Designing a minibinder against a flavodoxin-like domain

This site on a flavodoxin-like domain-containing protein from Bacillota poses a mixed chemical problem. Built mostly from loops, it sets aromatic and aliphatic side chains beside basic ones, so a binder has to cover greasy surface while accommodating charges and exposed backbone. Every structure and outcome here reflects how a predictive model sees the interface, and none comes from an experiment.

Target sequence: MNVGLIVYSYTGNTLSVAEKIGAALQQKGHTVTLERITAADPNPNNRAPVTLTNAPDPQPYDQLILAAPVNGFSLAMVMQAYLKSRPQLAGKPVSLFVTHAFPKAWLGGNQTIRQFKSSVEANGATVRQTGVINWMNRKREAEITALAEQFSSL

Starting binder, 92 residues: NEEIRRILDQHMSIVLSQFEDMLENPEENFEKFEKLLEDYKEAFEEFKEDEDDEEEDEEVREIFKDYMETMLKYMEYFRELFIILLEFEDNQ

Predicted structure:
């Protein structure tokens, strides 16, 4: 399959997970393209409207994986802005993951995944799988390995 | 543990900015904020019930506990600000 990984990453944590998922997909014979969402001022404390400097087109891909960090209690504003720009996700199967700074899914992990899923579905996509990587969990590498196996089993 | 404190300080800063944004439209956001506070209290109770979790460093756990207590104090402060702003609107 032709799989698109569309990733917003501020500190590189989300990107590193996406790279491992991409490698697992390639190992299983899929064609994988990783694309970055970027913004003019990516500082998560910036309260001004987000200006995207790169907004990847999902239309060419058979399946999508979208990923972003949790910022505070919600999905990163850059990913929210991307989804509000109405990317061509209609009719596409989409899997989602977030990276979360805490050791467990405390403090809105479930809320953020619901937010992410709702926004993707509002664009007409079908959400297949979701995941949360708890960055400060001592078993973080096992969580990442399990996610990569889960998401690469298309 | 310096890296953990830095990450938590950044998280606090982001969350407080989000609360300030919510106060700009208190009628729209008060119910959402109350739900967030309720969910946070539940999460904190679950955290306290895990106190015998041997997977976590005790120093790291204390850092997160202090953070969660501090955040709760800020959330109660913001709740009072919402109430004050809504009362001013009702008295107009």
């Amino acid at each position: 399959m032709n799989v698109g990984l569309i990733v917003y990453s501020y500190t590189g944590n989300t990107l590193s997970v996406a790279e491992k998922i991409g490698a697992a997909l390639q190992q299983k014979g899929h064609t994988v393209t990783l694309e970055r969402i970027t913004a003019a001022d990516p500082n998560p404390n910036n309260r001004a409207p987000v200006t995207l400097t790169n907004a990847p087109d999902p239309q060419p891909y058979d399946q999508l994986i979208l990923a972003a960090p949790v910022n505070g209690f919600s999905l990163a504003m850059v990913m929210q802005a991307y989804l509000k720009s109405r990317p061509q996700l209609a009719g596409k199967p989409v899997s989602l993951f977030v990276t979360h700074a805490f050791p467990k899914a405390w403090l809105g992990g479930n809320q953020t995944i619901r937010q992410f899923k709702s926004s993707v579905e509002a664009n007409g996509a079908t959400v297949r799988q979701t995941g949360v990587i708890n960055w400060m969990n001592r078993k973080r590498e096992a969580e990442i390995t399990a996610l990569a196996e889960q998401f690469s089993s298309l | 543990n310096e890296e953990i404190r830095r990450i938590l300080d950044q998280h606090m800063s982001i969350v407080l900015s989000q609360f300030e944004d919510m106060l700009e439209n208190p009628e729209e956001n008060f119910e959402k904020f109350e739900k967030l506070l309720e969910d946070y209290k539940e999460a904190f109770e679950e955290f306290k019930e895990d106190e015998d979790d041997e997977e976590e460093d005790e120093e790291v756990r204390e850092i997160f506990k202090d953070y969660m207590e501090t955040m709760l104090k800020y959330m109660e402060y913001f709740r009072e600000l919402f109430i004050i702003l809504l009362e001013f609107e009702d008295n107009q």

The binder presents three helices. The first runs past the target's Asn45, Arg47 and Gly72, the second meets Phe73 and Trp106, and the third lies against Phe102 and Pro103. Each trial is compared with the template, the best design so far.

1. Swapping glutamate 42 to lysine leaves the ranking about the same. Neither side chain holds a steady target contact from this spot in the second helix, which probably explains why reversing the charge matters so little. The template stays.

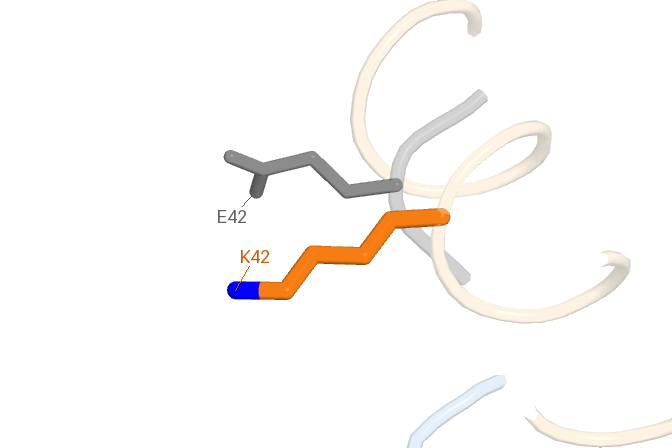
Glutamate 42 to lysine, with no target residue near enough to draw; close-ups show old side chains in gray, new ones in orange and target residues in blue. These views use one predicted model apiece and draw its polar contacts as dashes; the text counts only contacts that most of the models share.

2. Glutamate 55 to glutamine is expected to leave affinity essentially unchanged. This binder loop residue gives up a salt bridge to the target's Lys139 but still hydrogen-bonds to Arg138. The charge pair seems dispensable, and the swap is set aside.

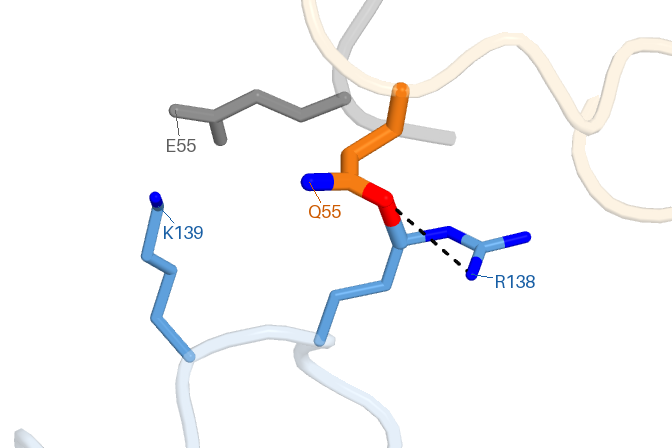
Glutamate 55 to glutamine, beside target Arg138 and Lys139.

3. Glutamate 55 to phenylalanine ranks better and becomes the template. The residue leaves the target's Arg138 and Lys139 to rest against Pro103. Proline rings make good partners for aromatic faces, so nonpolar packing may be worth more here than an exposed salt bridge, though contacts also shift elsewhere.

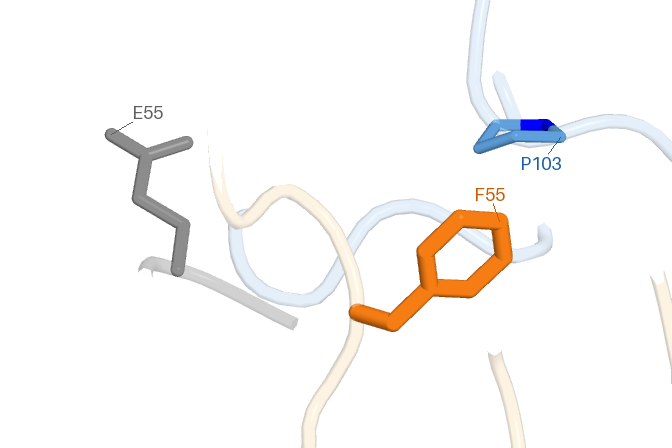
Glutamate 55 to phenylalanine near target Pro103, with the old binder laid onto the new pose.

4. Changing phenylalanine 64 to tyrosine is expected to reduce affinity. In the third helix, Phe64 sits against the target's Phe102, Pro103 and Trp106; tyrosine keeps the first two but loses the tryptophan. The hydroxyl may fit awkwardly among this template's nonpolar contacts, and phenylalanine stays.

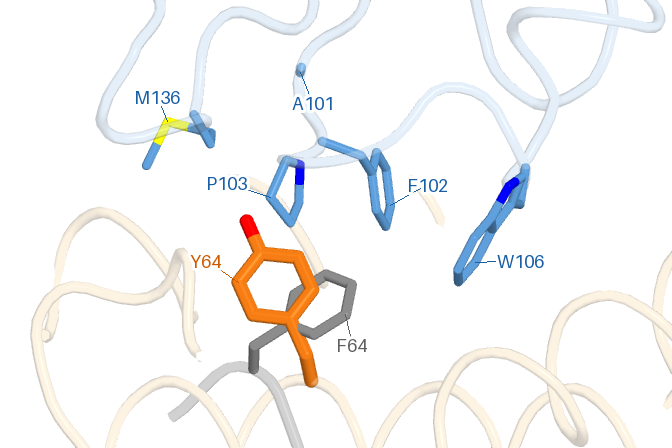
Phenylalanine 64 to tyrosine, among target Phe102, Pro103, Trp106 and Met136.

5. With phenylalanine 64 to histidine, the design ranks far worse and is dropped. No reliable pose emerges, so there are no new contacts to inspect. A smaller, more polar ring is plausibly a poor match for the hydrophobic patch around the target's Phe102.

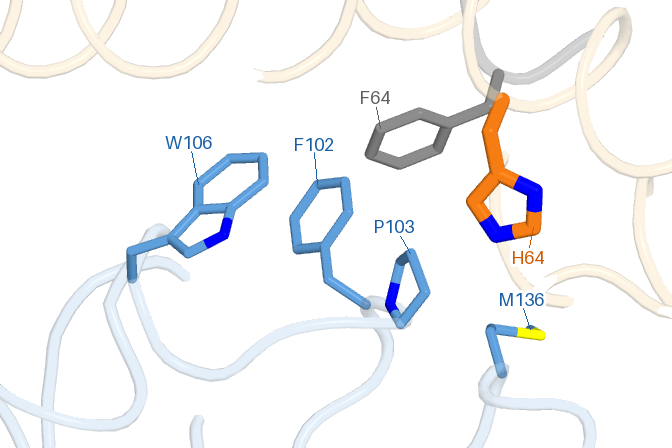
Phenylalanine 64 to histidine, with target Phe102, Pro103, Trp106 and Met136.

6. Glutamate 24 to proline, together with phenylalanine 64 to isoleucine, is expected to give a weaker binder. Position 24 loses a glancing contact with the target's Arg47, and Ile64 retains Pro103 but not Phe102 or Trp106. Either the missing ring or a proline in the first helix could be responsible, and neither is kept.

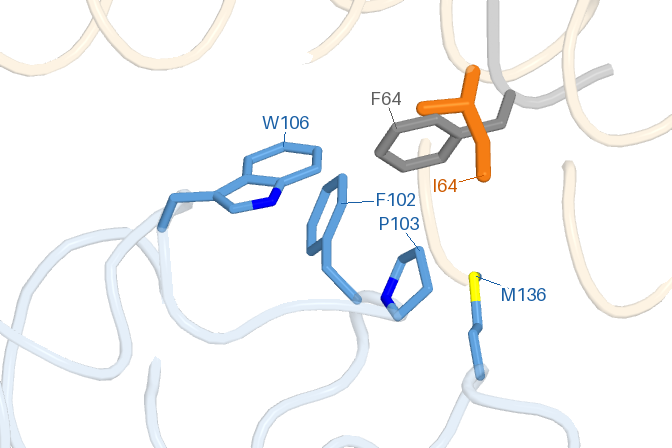
Phenylalanine 64 to isoleucine, with target Phe102, Pro103, Trp106 and Met136.

7. Isoleucine 14 to proline is expected to reduce affinity sharply. Ile14 lies against the target's Pro44 and Asn71, and its backbone hydrogen-bonds to Asn45. The variant cannot be placed with confidence, perhaps because proline, lacking an amide hydrogen, distorts the first helix where it meets the target. Isoleucine remains.

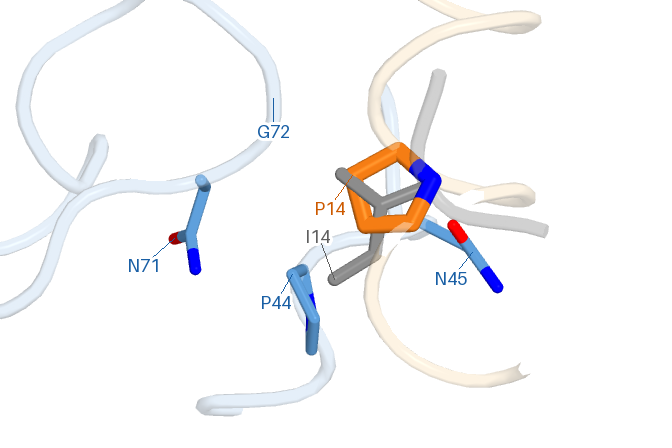
Isoleucine 14 to proline, near target Pro44, Asn45, Asn71 and Gly72.

8. Tyrosine 40 to asparagine is expected to enhance affinity and is carried forward. The smaller second-helix residue still touches the target's Phe73 but releases Leu107. Meanwhile the binder's His11 gains a hydrogen bond to the Leu107 backbone, and Ile14 reaches Gly72. Removing tyrosine may let the first helix settle differently.

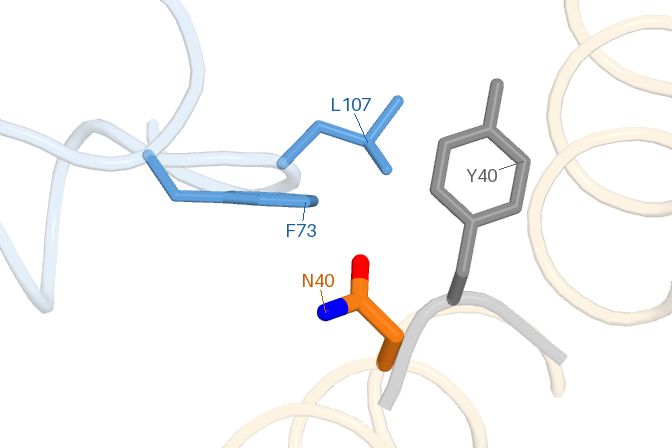
Tyrosine 40 to asparagine, beside target Phe73 and Leu107.

9. The pairing of asparagine 40 to alanine with tyrosine 67 to tryptophan ranks worse. Ala40 loses the target's Phe73 and only grazes Leu107, while position 67 moves from Leu107 to Phe102. The binder's His11 also loses its new hydrogen bond. The blame cannot be divided, and both swaps are discarded.

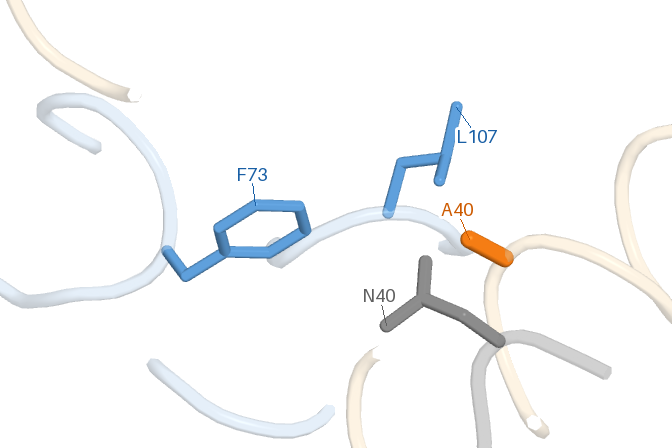
Asparagine 40 to alanine, beside target Phe73 and Leu107.

10. Methionine 12 to tyrosine plus alanine 43 to aspartate is expected to make a stronger binder, and both enter the template. Position 12 has no lasting target contact before or after, and position 43 stays against the target's Trp106. The binder's His11 adds packing against Leu107, but the contacts do not reveal which swap helps.

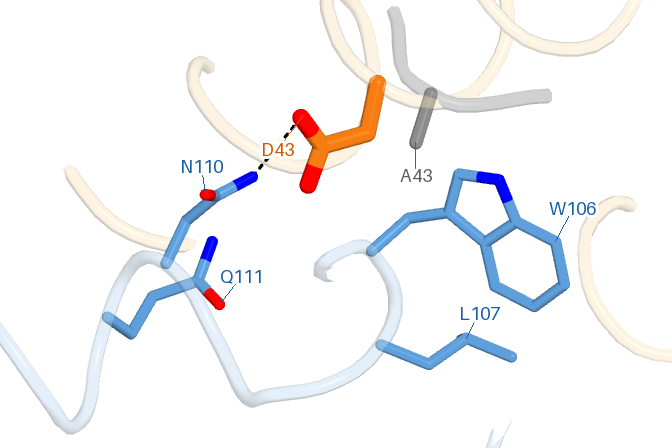
Alanine 43 to aspartate, among target Trp106, Leu107, Asn110 and Gln111.

11. After aspartate 43 to arginine, the design ranks far worse, so aspartate stays. Arginine still meets the target's Trp106, but the binder's His11 comes away from Phe73 and Leu107. A long, positive side chain may be unwelcome on a surface that already carries Lys104 and Arg114.

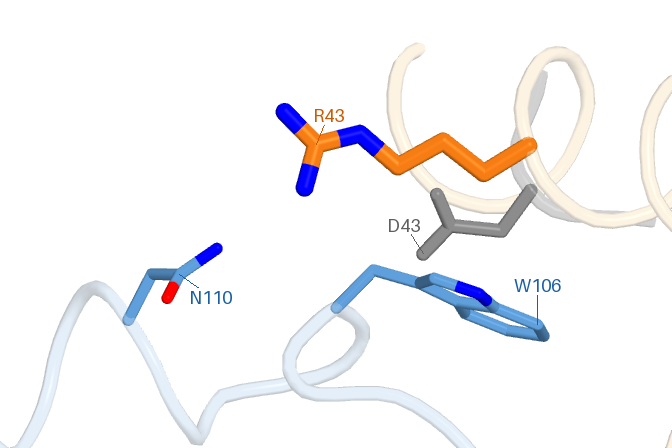
Aspartate 43 to arginine near target Trp106 and Asn110, with the old binder laid onto the new pose.

12. Aspartate 39 to glutamate with phenylalanine 64 to tyrosine makes no clear difference to the ranking. Either acid forms a salt bridge with the target's Arg114. Tyr64 loses Met136 but this time holds Trp106 along with Phe102 and Pro103, which may be why it is tolerated. The template is unchanged.

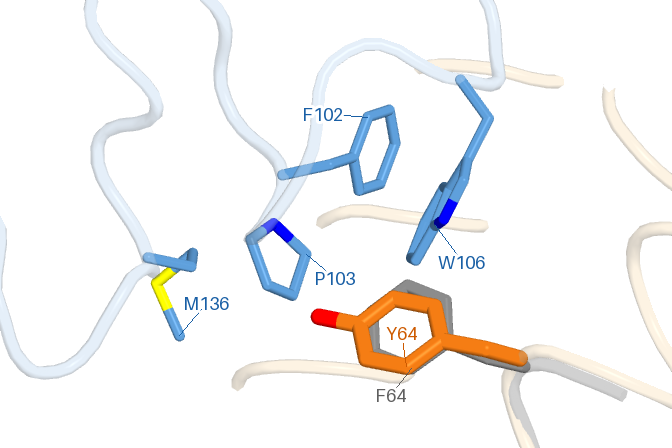
Phenylalanine 64 to tyrosine, with target Phe102, Pro103, Trp106 and Met136.

13. Isoleucine 14 to aspartate and aspartate 39 to tyrosine are together expected to reduce affinity. Asp14 stays by the target's Asn71 and hydrogen-bonds to the Gly72 backbone, while Tyr39 trades the Arg114 salt bridge for contact with Gln111. Partly burying a charge or losing that bridge could each be costly. Neither swap survives.

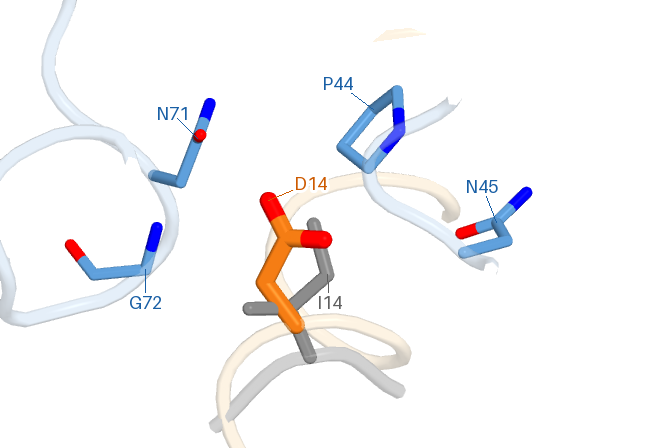
Isoleucine 14 to aspartate, near target Pro44, Asn45, Asn71 and Gly72.

14. Phenylalanine 47 to tyrosine ranks worse and is not retained. Both rings lean on the target's Trp106 from the second helix, so the local contact does not explain the result. Elsewhere, the binder's His11 loses its packing against Leu107, and its Asp52 loses a salt bridge to Lys104.

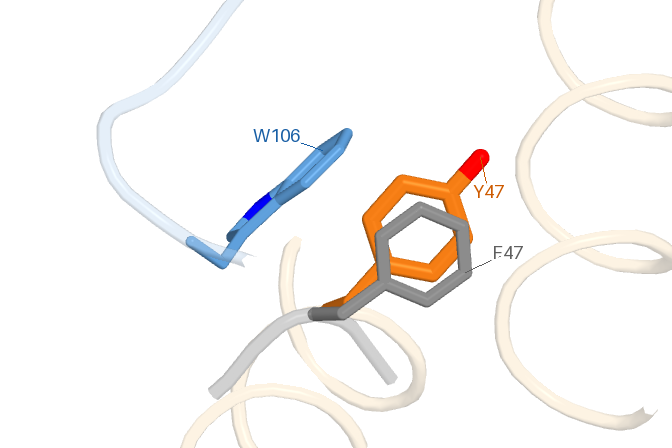
Phenylalanine 47 to tyrosine, against target Trp106.

15. Expected affinity holds roughly level when asparagine 40 to phenylalanine accompanies phenylalanine 64 to tyrosine. Phe40 touches the target's Phe73 as asparagine does, and Tyr64 again gives up only Met136. A ring can apparently be accommodated at 40, so size alone is unlikely to explain trial 8. The template stands.

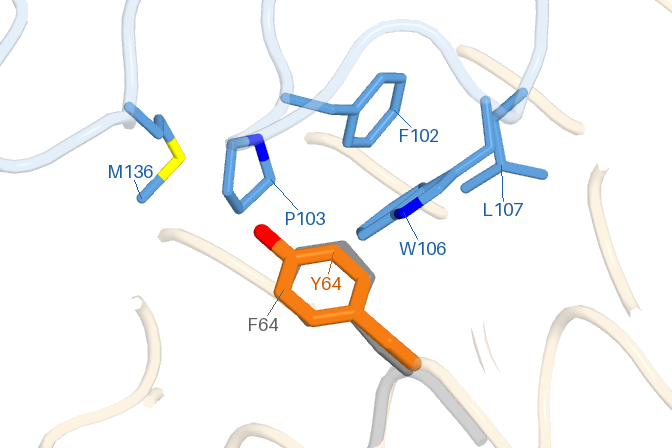
Phenylalanine 64 to tyrosine, with target Phe102, Pro103, Trp106, Leu107 and Met136.

16. A weaker binder is expected from isoleucine 14 to histidine with aspartate 52 to tryptophan. His14 keeps the target's Asn71, reaches Pro44 and hydrogen-bonds to Asn45. In the binder's loop, Trp52 forfeits the Lys104 salt bridge and merely brushes Trp106. Either the polar ring at 14 or the poorly buried tryptophan might be the liability, and both are dropped.

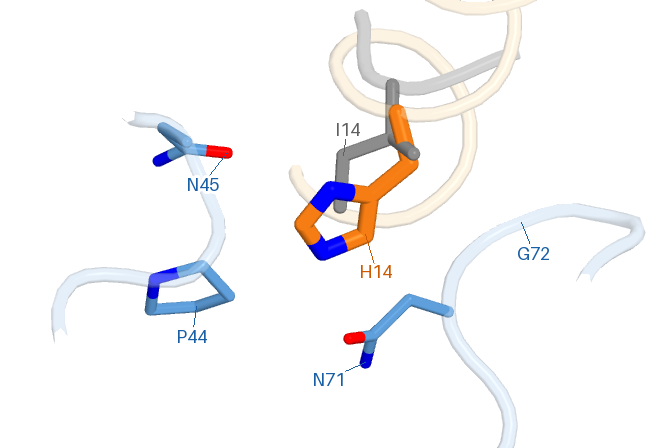
Isoleucine 14 to histidine, near target Pro44, Asn45, Asn71 and Gly72.

17. Phenylalanine 64 to tyrosine combined with methionine 68 to phenylalanine ranks better, and both are kept. Tyr64 holds the target's Phe102, Pro103 and Trp106 while releasing Met136. Phe68 takes over methionine's contacts with Trp106 and Leu107, where a rigid ring may fit more snugly, and the binder's Asp43 gains a hydrogen bond to Gln111. Tyr64 brings no gain in its other trials, which points toward Phe68 or the combination, but Phe68 is never tried alone.

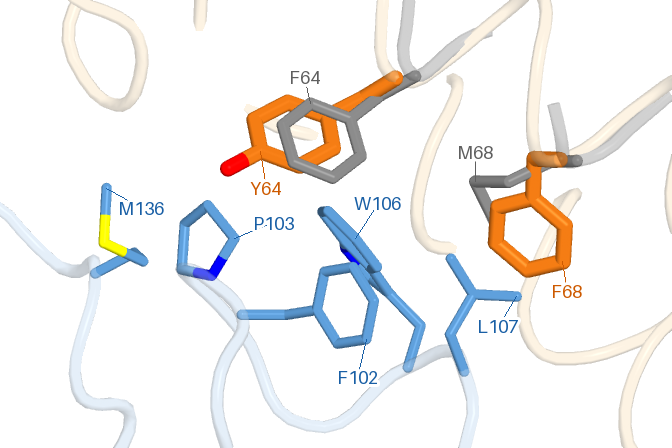
Phenylalanine 64 to tyrosine and methionine 68 to phenylalanine, against target Phe102, Pro103, Trp106, Leu107 and Met136.

The design from trial 17 is the best overall. It carries Tyr12, Asn40, Asp43, Phe55, Tyr64 and Phe68, ranks far better than the start, and has a confidently predicted interface.

Final sequence: NEEIRRILDQHYSIVLSQFEDMLENPEENFEKFEKLLEDNKEDFEEFKEDEDDEFEDEEVREIYKDYFETMLKYMEYFRELFIILLEFEDNQ

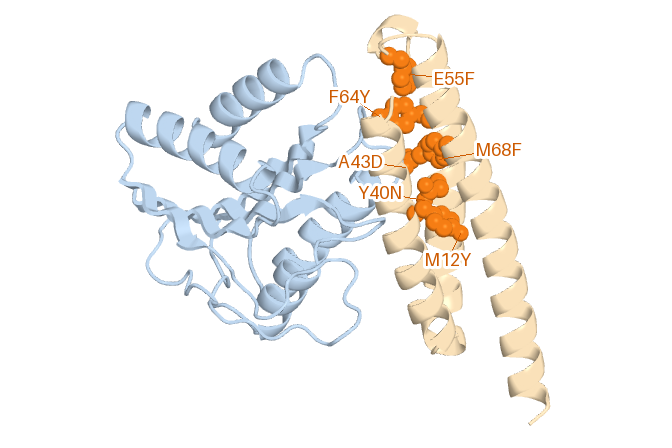
The final complex, with the target in pale blue, the binder in pale orange and side chains that differ from the start as orange spheres.

The predictions favor a binder that covers the target's Phe102, Pro103, Trp106 and Leu107 with aromatic side chains. Binder positions 47, 55, 64 and 68 supply them, with Phe55 ending up against Trp106. Phenylalanine suits 47, while 64 takes phenylalanine or, in the later templates, tyrosine. Around the target's Asn71 to Phe73, the favored arrangement has His11, Ile14, Val15, Phe19 and Asn40 packing closely, with His11 and Gln18 hydrogen-bonding to exposed target backbone.

Acids complete the modelled interface: the binder's Glu20, Asp21 and Glu24 pair with Arg47, Asp39 pairs with Arg114, and Asp43 hydrogen-bonds to Asn110 and Gln111. The clearest things to avoid are proline at 14, arginine at 43 and histidine at 64. Tyrosine at 40 or 47 is also disfavored, as are, less certainly, polar replacements at 14 and isoleucine at 64, which appear only in paired swaps.